Sequence changes in an antibody Fv against Listeria protein LMHCC_1068

The target is UPF0473 protein LMHCC_1068 from Listeria monocytogenes serotype 4a: MAEEHNHNHEEENIIWITNEEGKEEAYEILFDFDSKDFDKSYVLYFPAGKGEDEEIEILASSYIQDEEGKQGQLKPVETDEEWDMIEEILATFLADEDEE

The starting binder is an antibody Fv: VH: QVQLVQSGAEVKKPGASVKVSCKGSGYTFQFSIMHWVRQAPGQRLEWIGEIRPNRNKAYYNQKFKGRVTLTVDISASTAYMELSSLRSEDTAVYYCARAQPLEMLLWAMDVWGQGTLVTVSS VL: DVVMTQSPLSLPVTPGEPASISCRSSQSLVDSDDNSYLNWYLQKPGQSPQLLIYGGSNRFSGVPDRFSGSGSGTDFTLKISRVEAEDVGVYYCMQSLPYSSTFGQGTKVEIK

Here is the predicted structure of the unmutated complex.
């Protein structure tokens, strides 16, 4: 079972997540957003070090902002409704960029 | 550039099943919604359902619940619609259509396949 | 189940004159942020449907400006300011609320 550590870096676009083997893996943040409907924040990210032409798996996690309004501990996205929202926002983001 | 290409026409007997394919190209298949719509001869367009490929999550018109199954093969950029227990009333052209948000929350079917004629006759 | 009702069902027009198509839904298609979940499609003879208008009033890319959509709540209208021969076909409104969609009956526009 993979554990996730919150490595919120305001100066960097990288988060580190600890897998079940205890090894930290680096991910690049694509973007984040808040949802008032679910009273949570969400971050989308992908494995660091992928080439531009490689197919990239995009991942998502939820979090609650801490007392200073910063990213708290990352948690799995739990519901289909949350995923539908995340995918809608991601689809909008991708439609604004050149796809290929 | 964006294209949806559907499988060829089918002739089926009542009680059989049909599986229509729709191959997408020129866009990110995984994160677009694929709709299925049919049109019987001389009749209106009728929505069958939609599928969200990334999580293989489908939503169906209640009229077809229990008879239609929507699936995807992301690695082949292909969506499938299977309709079982066919009746003569299921004779129609079946379309796939890609939807994307043209503005936040405003999804529209902006690319359509060429249609697949399914004829059900004894 | 959202019921979509179009009128007229048949609309013969003279080229160069305006055309207007009405679409009514059994429930509101407008959310609290004023988004309209109503799209318009044209199916030309022998062709697949094509998108004309999304979100009640937004023209899709490449659609001529003689096409316009308006309306709110349960009542929507598609207008063609000056009909051309290439505009013949069947026009459909469609509600696009999340997780289900419903087409109107269609309005056949033809040159008289």
């Amino acid at each position: 079972m993979a554990e996730e550590h919150n490595h919120n870096h305001e100066e960097e676009n990288i988060i580190w997540i600890t897998n079940e083997e205890g090894k930290e893996e680096a991910y690049e943040i694509l973007f984040d957003f808040d949802s008032k409907d679910f009273d949570k924040s969400y971050v989308l990210y992908f494995p660091a070090g992928k080439g531009e032409d490689e197919e990239i798996e995009i991942l998502a996690s939820s979090y609650i902002q801490d007392e200073e309004g910063k990213q708290g501990q990352l948690k799995p996205v739990e519901t289909d409704e949350e995923w539908d929202m995340i995918e809608e926002i991601l689809a909008t983001f991708l439609a604004d960029e050149d796809e290929e | 550039q964006v294209q949806l290409v559907q499988s060829g026409a089918e002739v089926k007997k009542p009680g059989a099943s049909v599986k229509v394919s729709c191959k997408g190209s020129g866009y990110t298949f995984q994160f677009s919604i694929m709709h299925w719509v049919r049109q019987a001869p001389g009749q209106r367009l009728e929505w069958i359902g939609e599928i969200r490929p990334n999580r293989n999550k489908a939503y169906y018109n209640q009229k077809f619940k229990g008879r239609v199954t929507l699936t995807v093969d992301i690695s082949a950029s292909t969506a499938y619609m299977e309709l079982s227990s066919l009746r003569s009333e299921d004779t129609a052209v079946y379309y796939c259509a890609r939807a994307q948000p043209l503005e936040m929350l405003l999804w529209a079917m902006d690319v359509w396949g060429q249609g697949t004629l399914v004829t059900v006759s004894s | 189940d959202v019921v979509m009702t179009q009128s007229p069902l048949s609309l013969p027009v003279t080229p160069g004159e305006p055309a207007s198509i009405s679409c009514r839904s059994s429930q509101s298609l407008v959310d609290s942020d004023d988004n309209s979940y109503l799209n318009w499609y044209l199916q030309k003879p022998g062709q697949s449907p094509q998108l004309l208008i999304y979100g009640g009033s937004n023209r899709f890319s490449g659609v001529p400006d003689r096409f316009s959509g308006s309306g709110s709540g349960t009542d929507f209208t598609l207008k063609i300011s000056r009909v051309e021969a290439e505009d013949v076909g069947v026009y459909y409104c469609m509600q696009s609320l999340p997780y289900s969609s419903t087409f109107g009956q269609g309005t056949k526009v033809e040159i008289k």

The site is an acidic, helical stretch of the target from D80 to L94, together with loop residues E55 to I58. Among its carboxylates lie the nonpolar side chains of I58, W83, L90, A91 and L94. Binder residues are labelled heavy or light, and numbering is sequential along each chain. All structures, and the effect of every change, are computed predictions rather than measurements. Each variant is built on the best design so far, called the parent sequence.

The first change is light D31P, in CDR-L1, where the aspartate has no consistent contact with the target. For this variant, the predicted affinity holds about steady. The proline makes no lasting contact either, which probably explains the indifference, and the change is not kept.

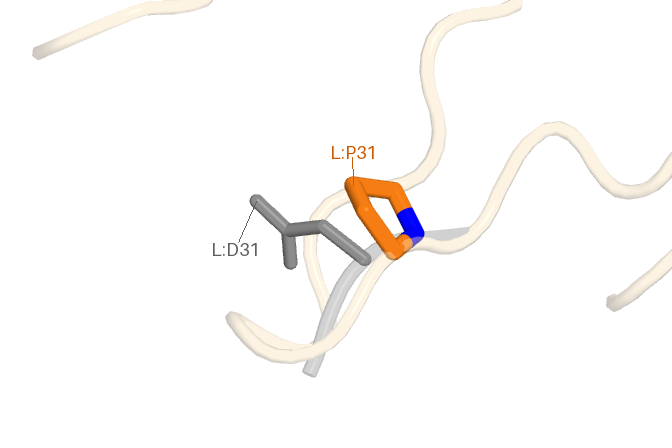
Light D31P has no target residue near enough to draw; close-ups show the old side chain in gray, the new one in orange and target residues in blue. In every panel, a dashed line is a polar contact in that particular model; some don't hold up in repeat predictions, and the text doesn't count them.

Heavy P101L+L105K alters CDR-H3, where P101 rests against target A91 and T92 and the backbone of L105 hydrogen bonds to target E88. On this prediction, the pair would make binding stronger. Heavy L101 now lies against E88 and heavy K105 forms a salt bridge with it. Elsewhere, heavy Q30 reaches target E57 and I58, and heavy Y59 gains a hydrogen bond to target D80. The Fv may be better seated overall, but neither change can be credited alone. This variant becomes the parent sequence.

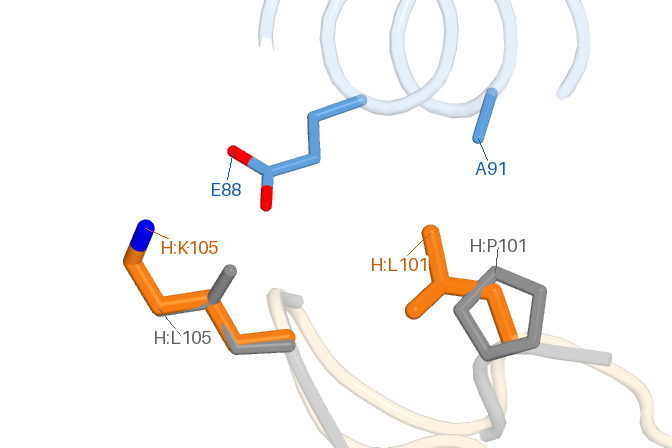
Heavy P101L+L105K is shown with target E88 and A91.

Heavy Y59N, in CDR-H2, replaces a tyrosine that both leans on target D80 and hydrogen bonds to it. Following this change, the complex is predicted to show greatly impaired binding. No reliable pose emerges, so the new contacts are unknown. Asparagine is plausibly too short to replace the ring and its hydroxyl, and the tyrosine stays.

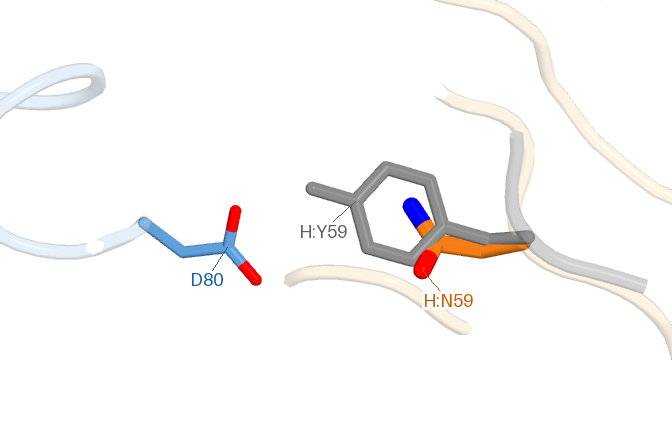
Heavy Y59N is shown with target D80.

Heavy Q30P+M104G involves two loops. In CDR-H1, Q30 lies along target E57 and I58 and hydrogen bonds to the I58 backbone; in CDR-H3, M104 touches target E88. When the pair enters the parent sequence, modelled binding probably declines. The proline meets target E55 instead, the glycine only grazes E88, and heavy R55 and K57 lose their salt bridges to target D80. Both substitutions alter backbone flexibility, so either could unsettle the fit. Neither is kept.

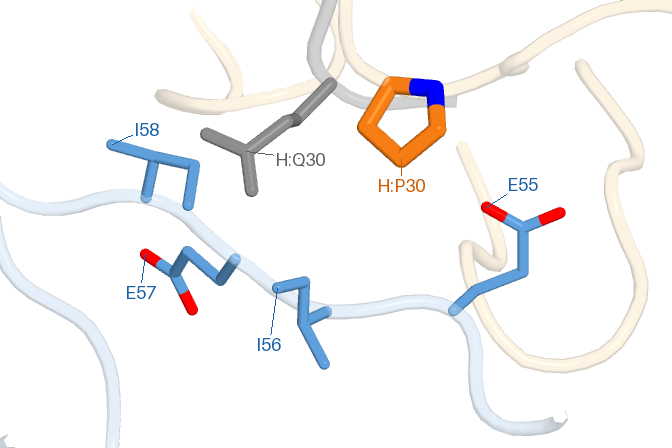
Heavy Q30P is shown with target E55, I56, E57 and I58.

Heavy N54L, in CDR-H2, replaces an asparagine that contacts target W83 and E87 and hydrogen bonds to the latter. For the N54L variant, the predicted affinity improves greatly. Leucine gives up the hydrogen bond but still touches both residues and extends to target I58 and L90. The likely reason is that this position faces a hydrophobic patch between loop and helix, where burying nonpolar surface is worth more than a polar bond. The change joins the parent sequence.

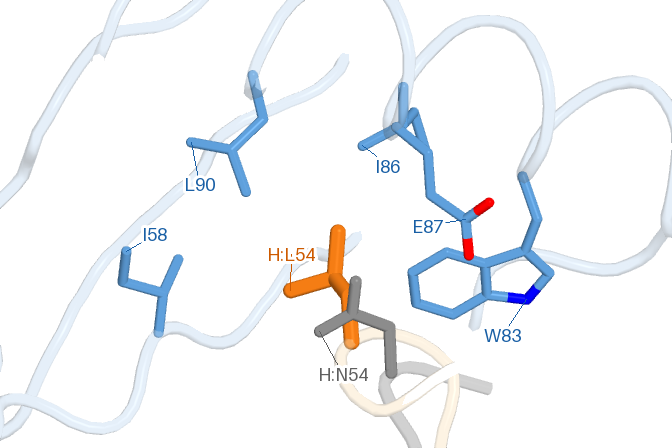
Heavy N54L is shown with target I58, W83, I86, E87 and L90.

Heavy K105S shortens a CDR-H3 lysine that, in the current parent sequence, only brushes target E88. On this prediction, K105S would make binding little different. Serine hydrogen bonds to E88 through both side chain and backbone, while heavy M104 loses touch with that glutamate. A positive charge thus seems dispensable here. The parent sequence keeps its lysine.

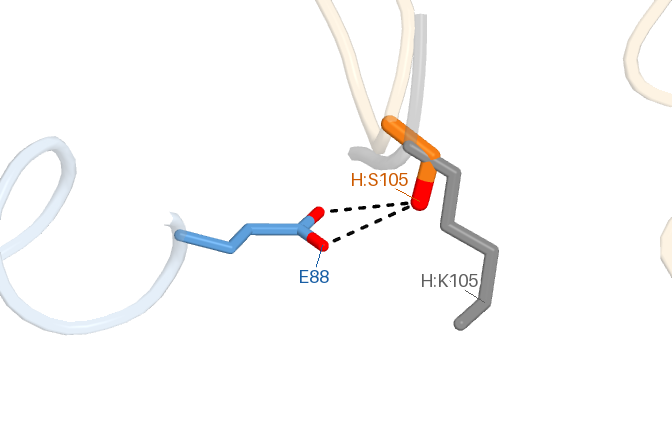
Heavy K105S is shown with target E88.

Heavy Q30D replaces the glutamine that lies against target E57 and I58 and bonds to the I58 backbone. Following Q30D, the modelled complex shows impaired binding. Aspartate preserves the hydrogen bond but loses the packing. It is shorter and brings a negative charge toward an acidic loop, either of which could account for the decline. Glutamine is retained.

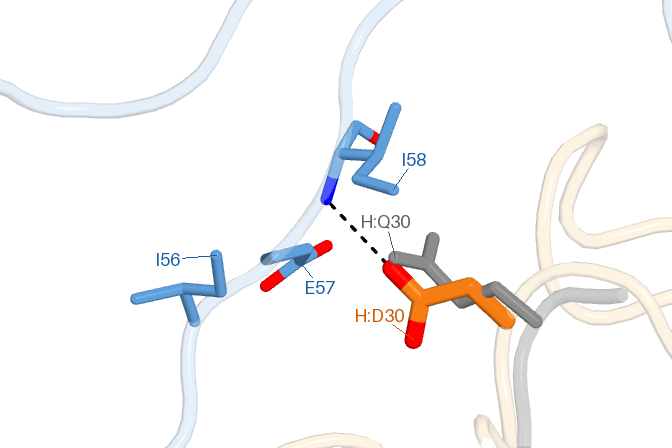
Heavy Q30D is shown with target I56, E57 and I58.

Heavy F31L, in CDR-H1, exchanges a ring that sits against target I58, L90 and L94. When it is introduced into the parent sequence, predicted binding improves slightly. Leucine holds on to L90 and L94 but no longer reaches I58. The contacts do not explain the gain, though a smaller hydrophobic side chain may fit more easily. F31L is carried forward.

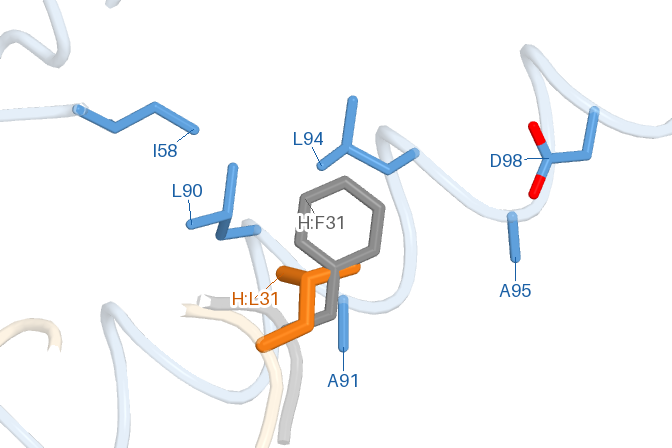
Heavy F31L is shown with target I58, L90, A91, L94, A95 and D98.

Heavy T28I+R55V changes a CDR-H1 threonine with no stable target contact and a CDR-H2 arginine that forms salt bridges with target D80, D84 and E87 while resting on W83. For this variant, the computed affinity declines sharply, and the Fv cannot be placed with confidence. Loss of the salt bridges is the likelier cause, although the pair does not isolate it. Both changes are dropped.

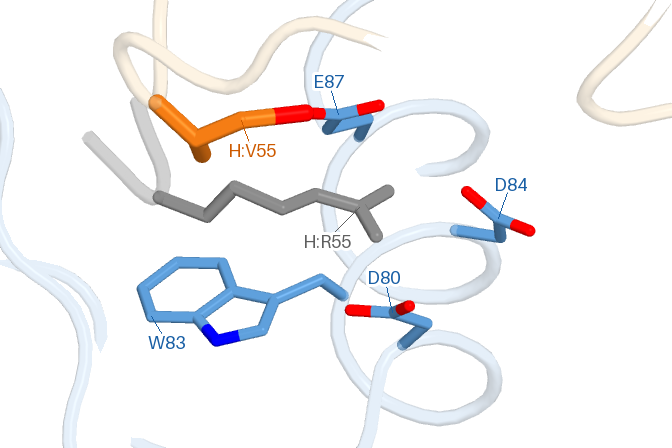
Heavy R55V is shown with target D80, W83, D84 and E87.

Heavy R55Y changes that same arginine alone, at its place between target W83 and the helix carboxylates. On this prediction, R55Y would make binding much weaker. Tyrosine lies against target W83 and E87 but cannot form salt bridges. Packing apparently does not compensate for the missing charge, and arginine stays.

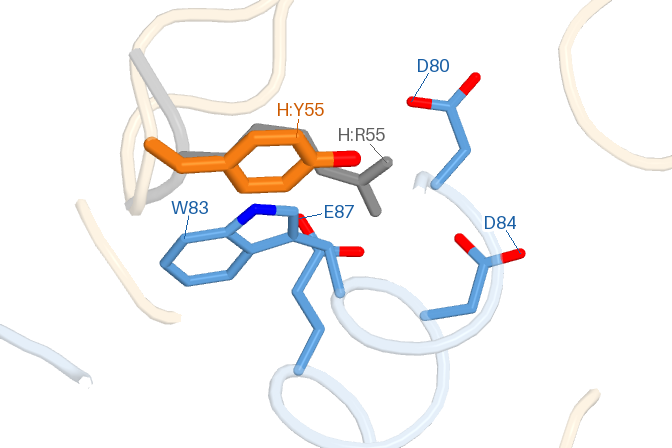
Heavy R55Y is shown with target D80, W83, D84 and E87.

Heavy F29R replaces a CDR-H1 phenylalanine that has no persistent contact with the target. Following F29R, the complex is expected to show impaired binding. The arginine gains a salt bridge with target D98, but heavy Q30, L31 and L54 lose their packing against target I58, L94 and L90, respectively. The phenylalanine may support the loop from within, so that the new charge pair comes at its neighbours' expense. The change is not kept.

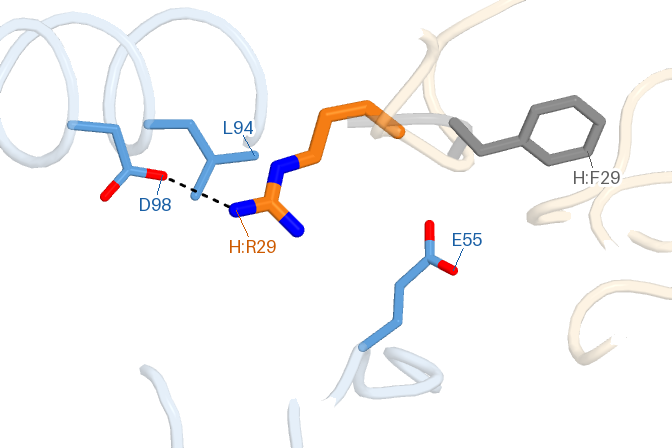
Heavy F29R is shown with target E55, L94 and D98.

Light Y99G removes a CDR-L3 side chain that touches target D80 and D84 and hydrogen bonds to D84. When it enters the parent sequence, predicted binding declines. Glycine makes no lasting contact, suggesting that the tyrosine's reach to this end of the helix matters. Tyrosine remains.

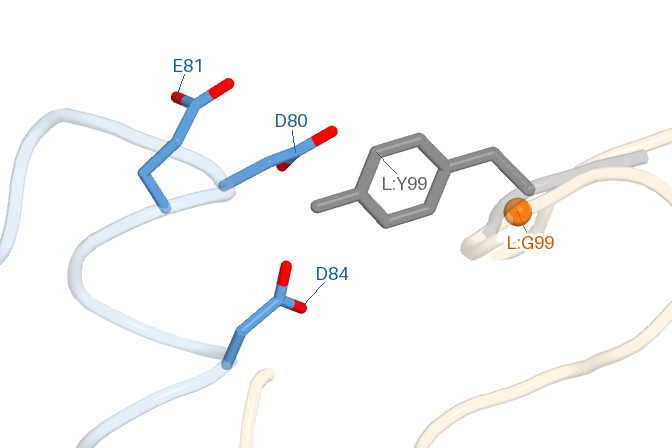
Light Y99G is shown with target D80, E81 and D84.

Heavy R52M, in CDR-H2, replaces an arginine that forms salt bridges with target D84 and E87. For the R52M variant, the modelled affinity declines. Methionine scarcely reaches E87, and light Y99 loses its packing against D84. A long but neutral side chain seems insufficient opposite these carboxylates, so the parent sequence stands.

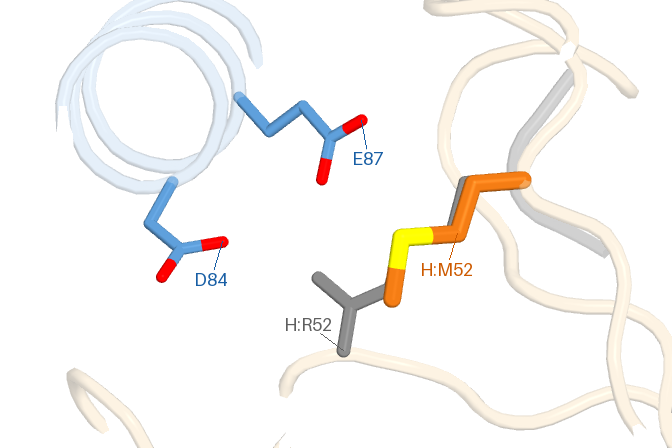
Heavy R52M is shown with target D84 and E87.

Heavy R55F substitutes for the arginine that pairs with target D80, D84 and E87 and touches W83. On this prediction, R55F would make binding far weaker. Phenylalanine retains only the W83 contact, and neighbouring heavy L54 trades target I58 for I86. As with tyrosine, a neutral ring appears to be a poor partner for the acidic cluster, and it is not adopted.

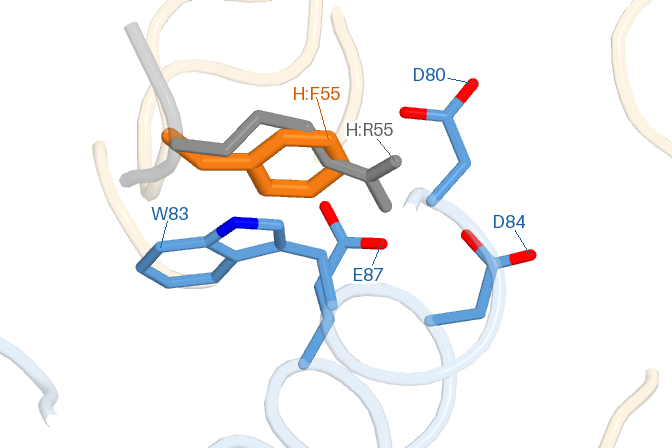
Heavy R55F is shown with target D80, W83, D84 and E87.

Light Y99H puts a smaller ring in place of the tyrosine that spans target D80 and D84. Following Y99H, the computed complex shows impaired binding. Histidine touches D80 but makes no hydrogen bond to D84. The pose also shifts, with heavy L31 leaving target L90 and L94 and heavy R52 losing its salt bridge to D84. Together with the glycine variant, this suggests that reaching D84 is useful. Tyrosine is kept.

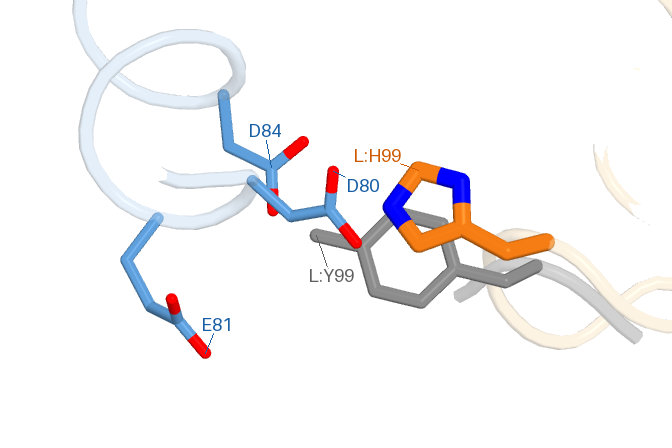
Light Y99H is shown with target D80, E81 and D84.

Heavy Q30I+Y59N changes the glutamine on target E57 and I58 along with the tyrosine on target D80. When both are introduced, predicted binding declines steeply. Isoleucine touches I58 without the backbone hydrogen bond, asparagine has no stable contact, and in the shifted pose heavy R52 loses its salt bridges. Y59N alone is already very damaging in an earlier parent sequence, so the effect of Q30I remains unclear. Neither is carried forward.

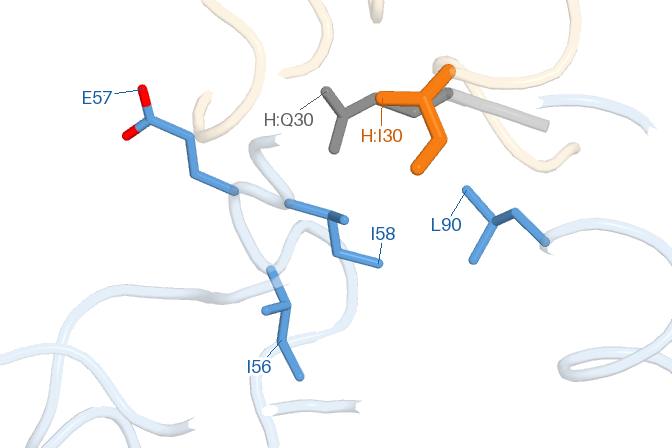
Heavy Q30I is shown with target I56, E57, I58 and L90.

Heavy R55K+K105Y replaces the arginine paired with target D80, D84 and E87, and a lysine that now forms a salt bridge with target E88. For this variant, the predicted affinity falls greatly, and there is no trustworthy pose to inspect. Lysine keeps the charge at heavy position 55 but may lack the reach and hydrogen bonding geometry of arginine. The bulky tyrosine could also be responsible. The parent sequence is unchanged.

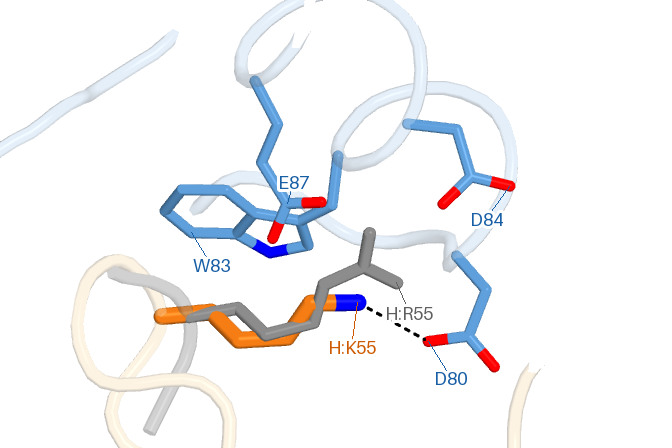
Heavy R55K is shown with target D80, W83, D84 and E87.

Heavy L101H replaces the CDR-H3 leucine lying against target E88. On this prediction, L101H would leave binding about the same. Histidine hydrogen bonds to E88 and touches target A91, while heavy L54 loses target L90 and heavy M104 loses E88. The gains and losses may cancel, and leucine stays.

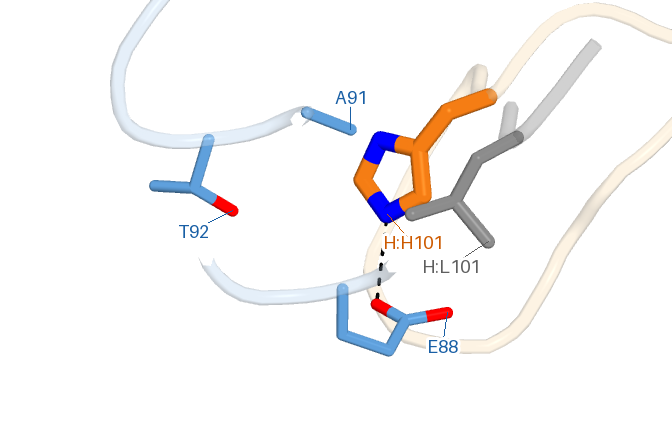
Heavy L101H is shown with target E88, A91 and T92.

Heavy L101Y puts a larger ring in place of the same leucine beside target E88. Following L101Y, the modelled complex shows impaired binding. Tyrosine spreads over target E87, E88 and A91. Heavy L54 loses target L90, but it does so with histidine too, so the contacts do not clearly explain the decline. Tyrosine may simply be too bulky, and it is not kept.

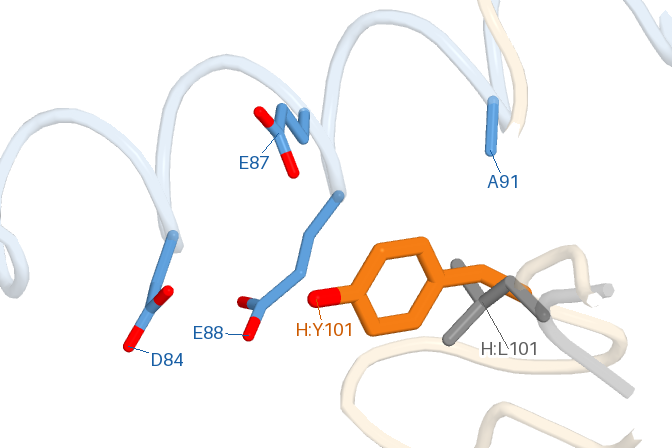
Heavy L101Y is shown with target D84, E87, E88 and A91.

The best design of the series carries heavy F31L+N54L+P101L+L105K and an unchanged light chain. Its interface is modelled with confidence, and it is predicted to bind far better than the starting Fv.

Its sequence is: VH: QVQLVQSGAEVKKPGASVKVSCKGSGYTFQLSIMHWVRQAPGQRLEWIGEIRPLRNKAYYNQKFKGRVTLTVDISASTAYMELSSLRSEDTAVYYCARAQLLEMKLWAMDVWGQGTLVTVSS VL: DVVMTQSPLSLPVTPGEPASISCRSSQSLVDSDDNSYLNWYLQKPGQSPQLLIYGGSNRFSGVPDRFSGSGSGTDFTLKISRVEAEDVGVYYCMQSLPYSSTFGQGTKVEIK

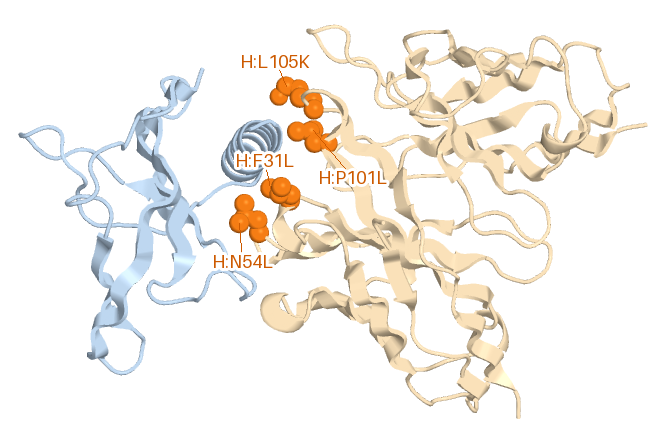
The whole final complex is shown with the target in pale blue, the binder in pale orange and side chains that differ from the start as orange spheres.

Against this target, the predictions favor a binder that meets the acidic helix with positive charge and the adjoining nonpolar patch with aliphatic side chains. CDR-H2 carries much of the interface. Arginine is preferred at heavy 55, facing target D80, D84 and E87, and at heavy 52 beside it. Leucine at heavy 54, covering target I58, W83 and L90, gives the largest predicted gain, while leucine at heavy 31 has a slight edge over phenylalanine. Tyrosines at heavy 59 and light 99 supply packing and hydrogen bonds at target D80 and D84, and glutamine at heavy 30 suits the target loop.

Around target E88, CDR-H3 is more tolerant, accepting leucine or histidine at heavy 101 and lysine or serine at heavy 105. The predictions disfavor neutral replacements for the CDR-H2 arginines, smaller residues in place of the two tyrosines, aspartate at heavy 30, tyrosine at heavy 101 and arginine at heavy 29, where a new salt bridge comes with a loss of nearby packing.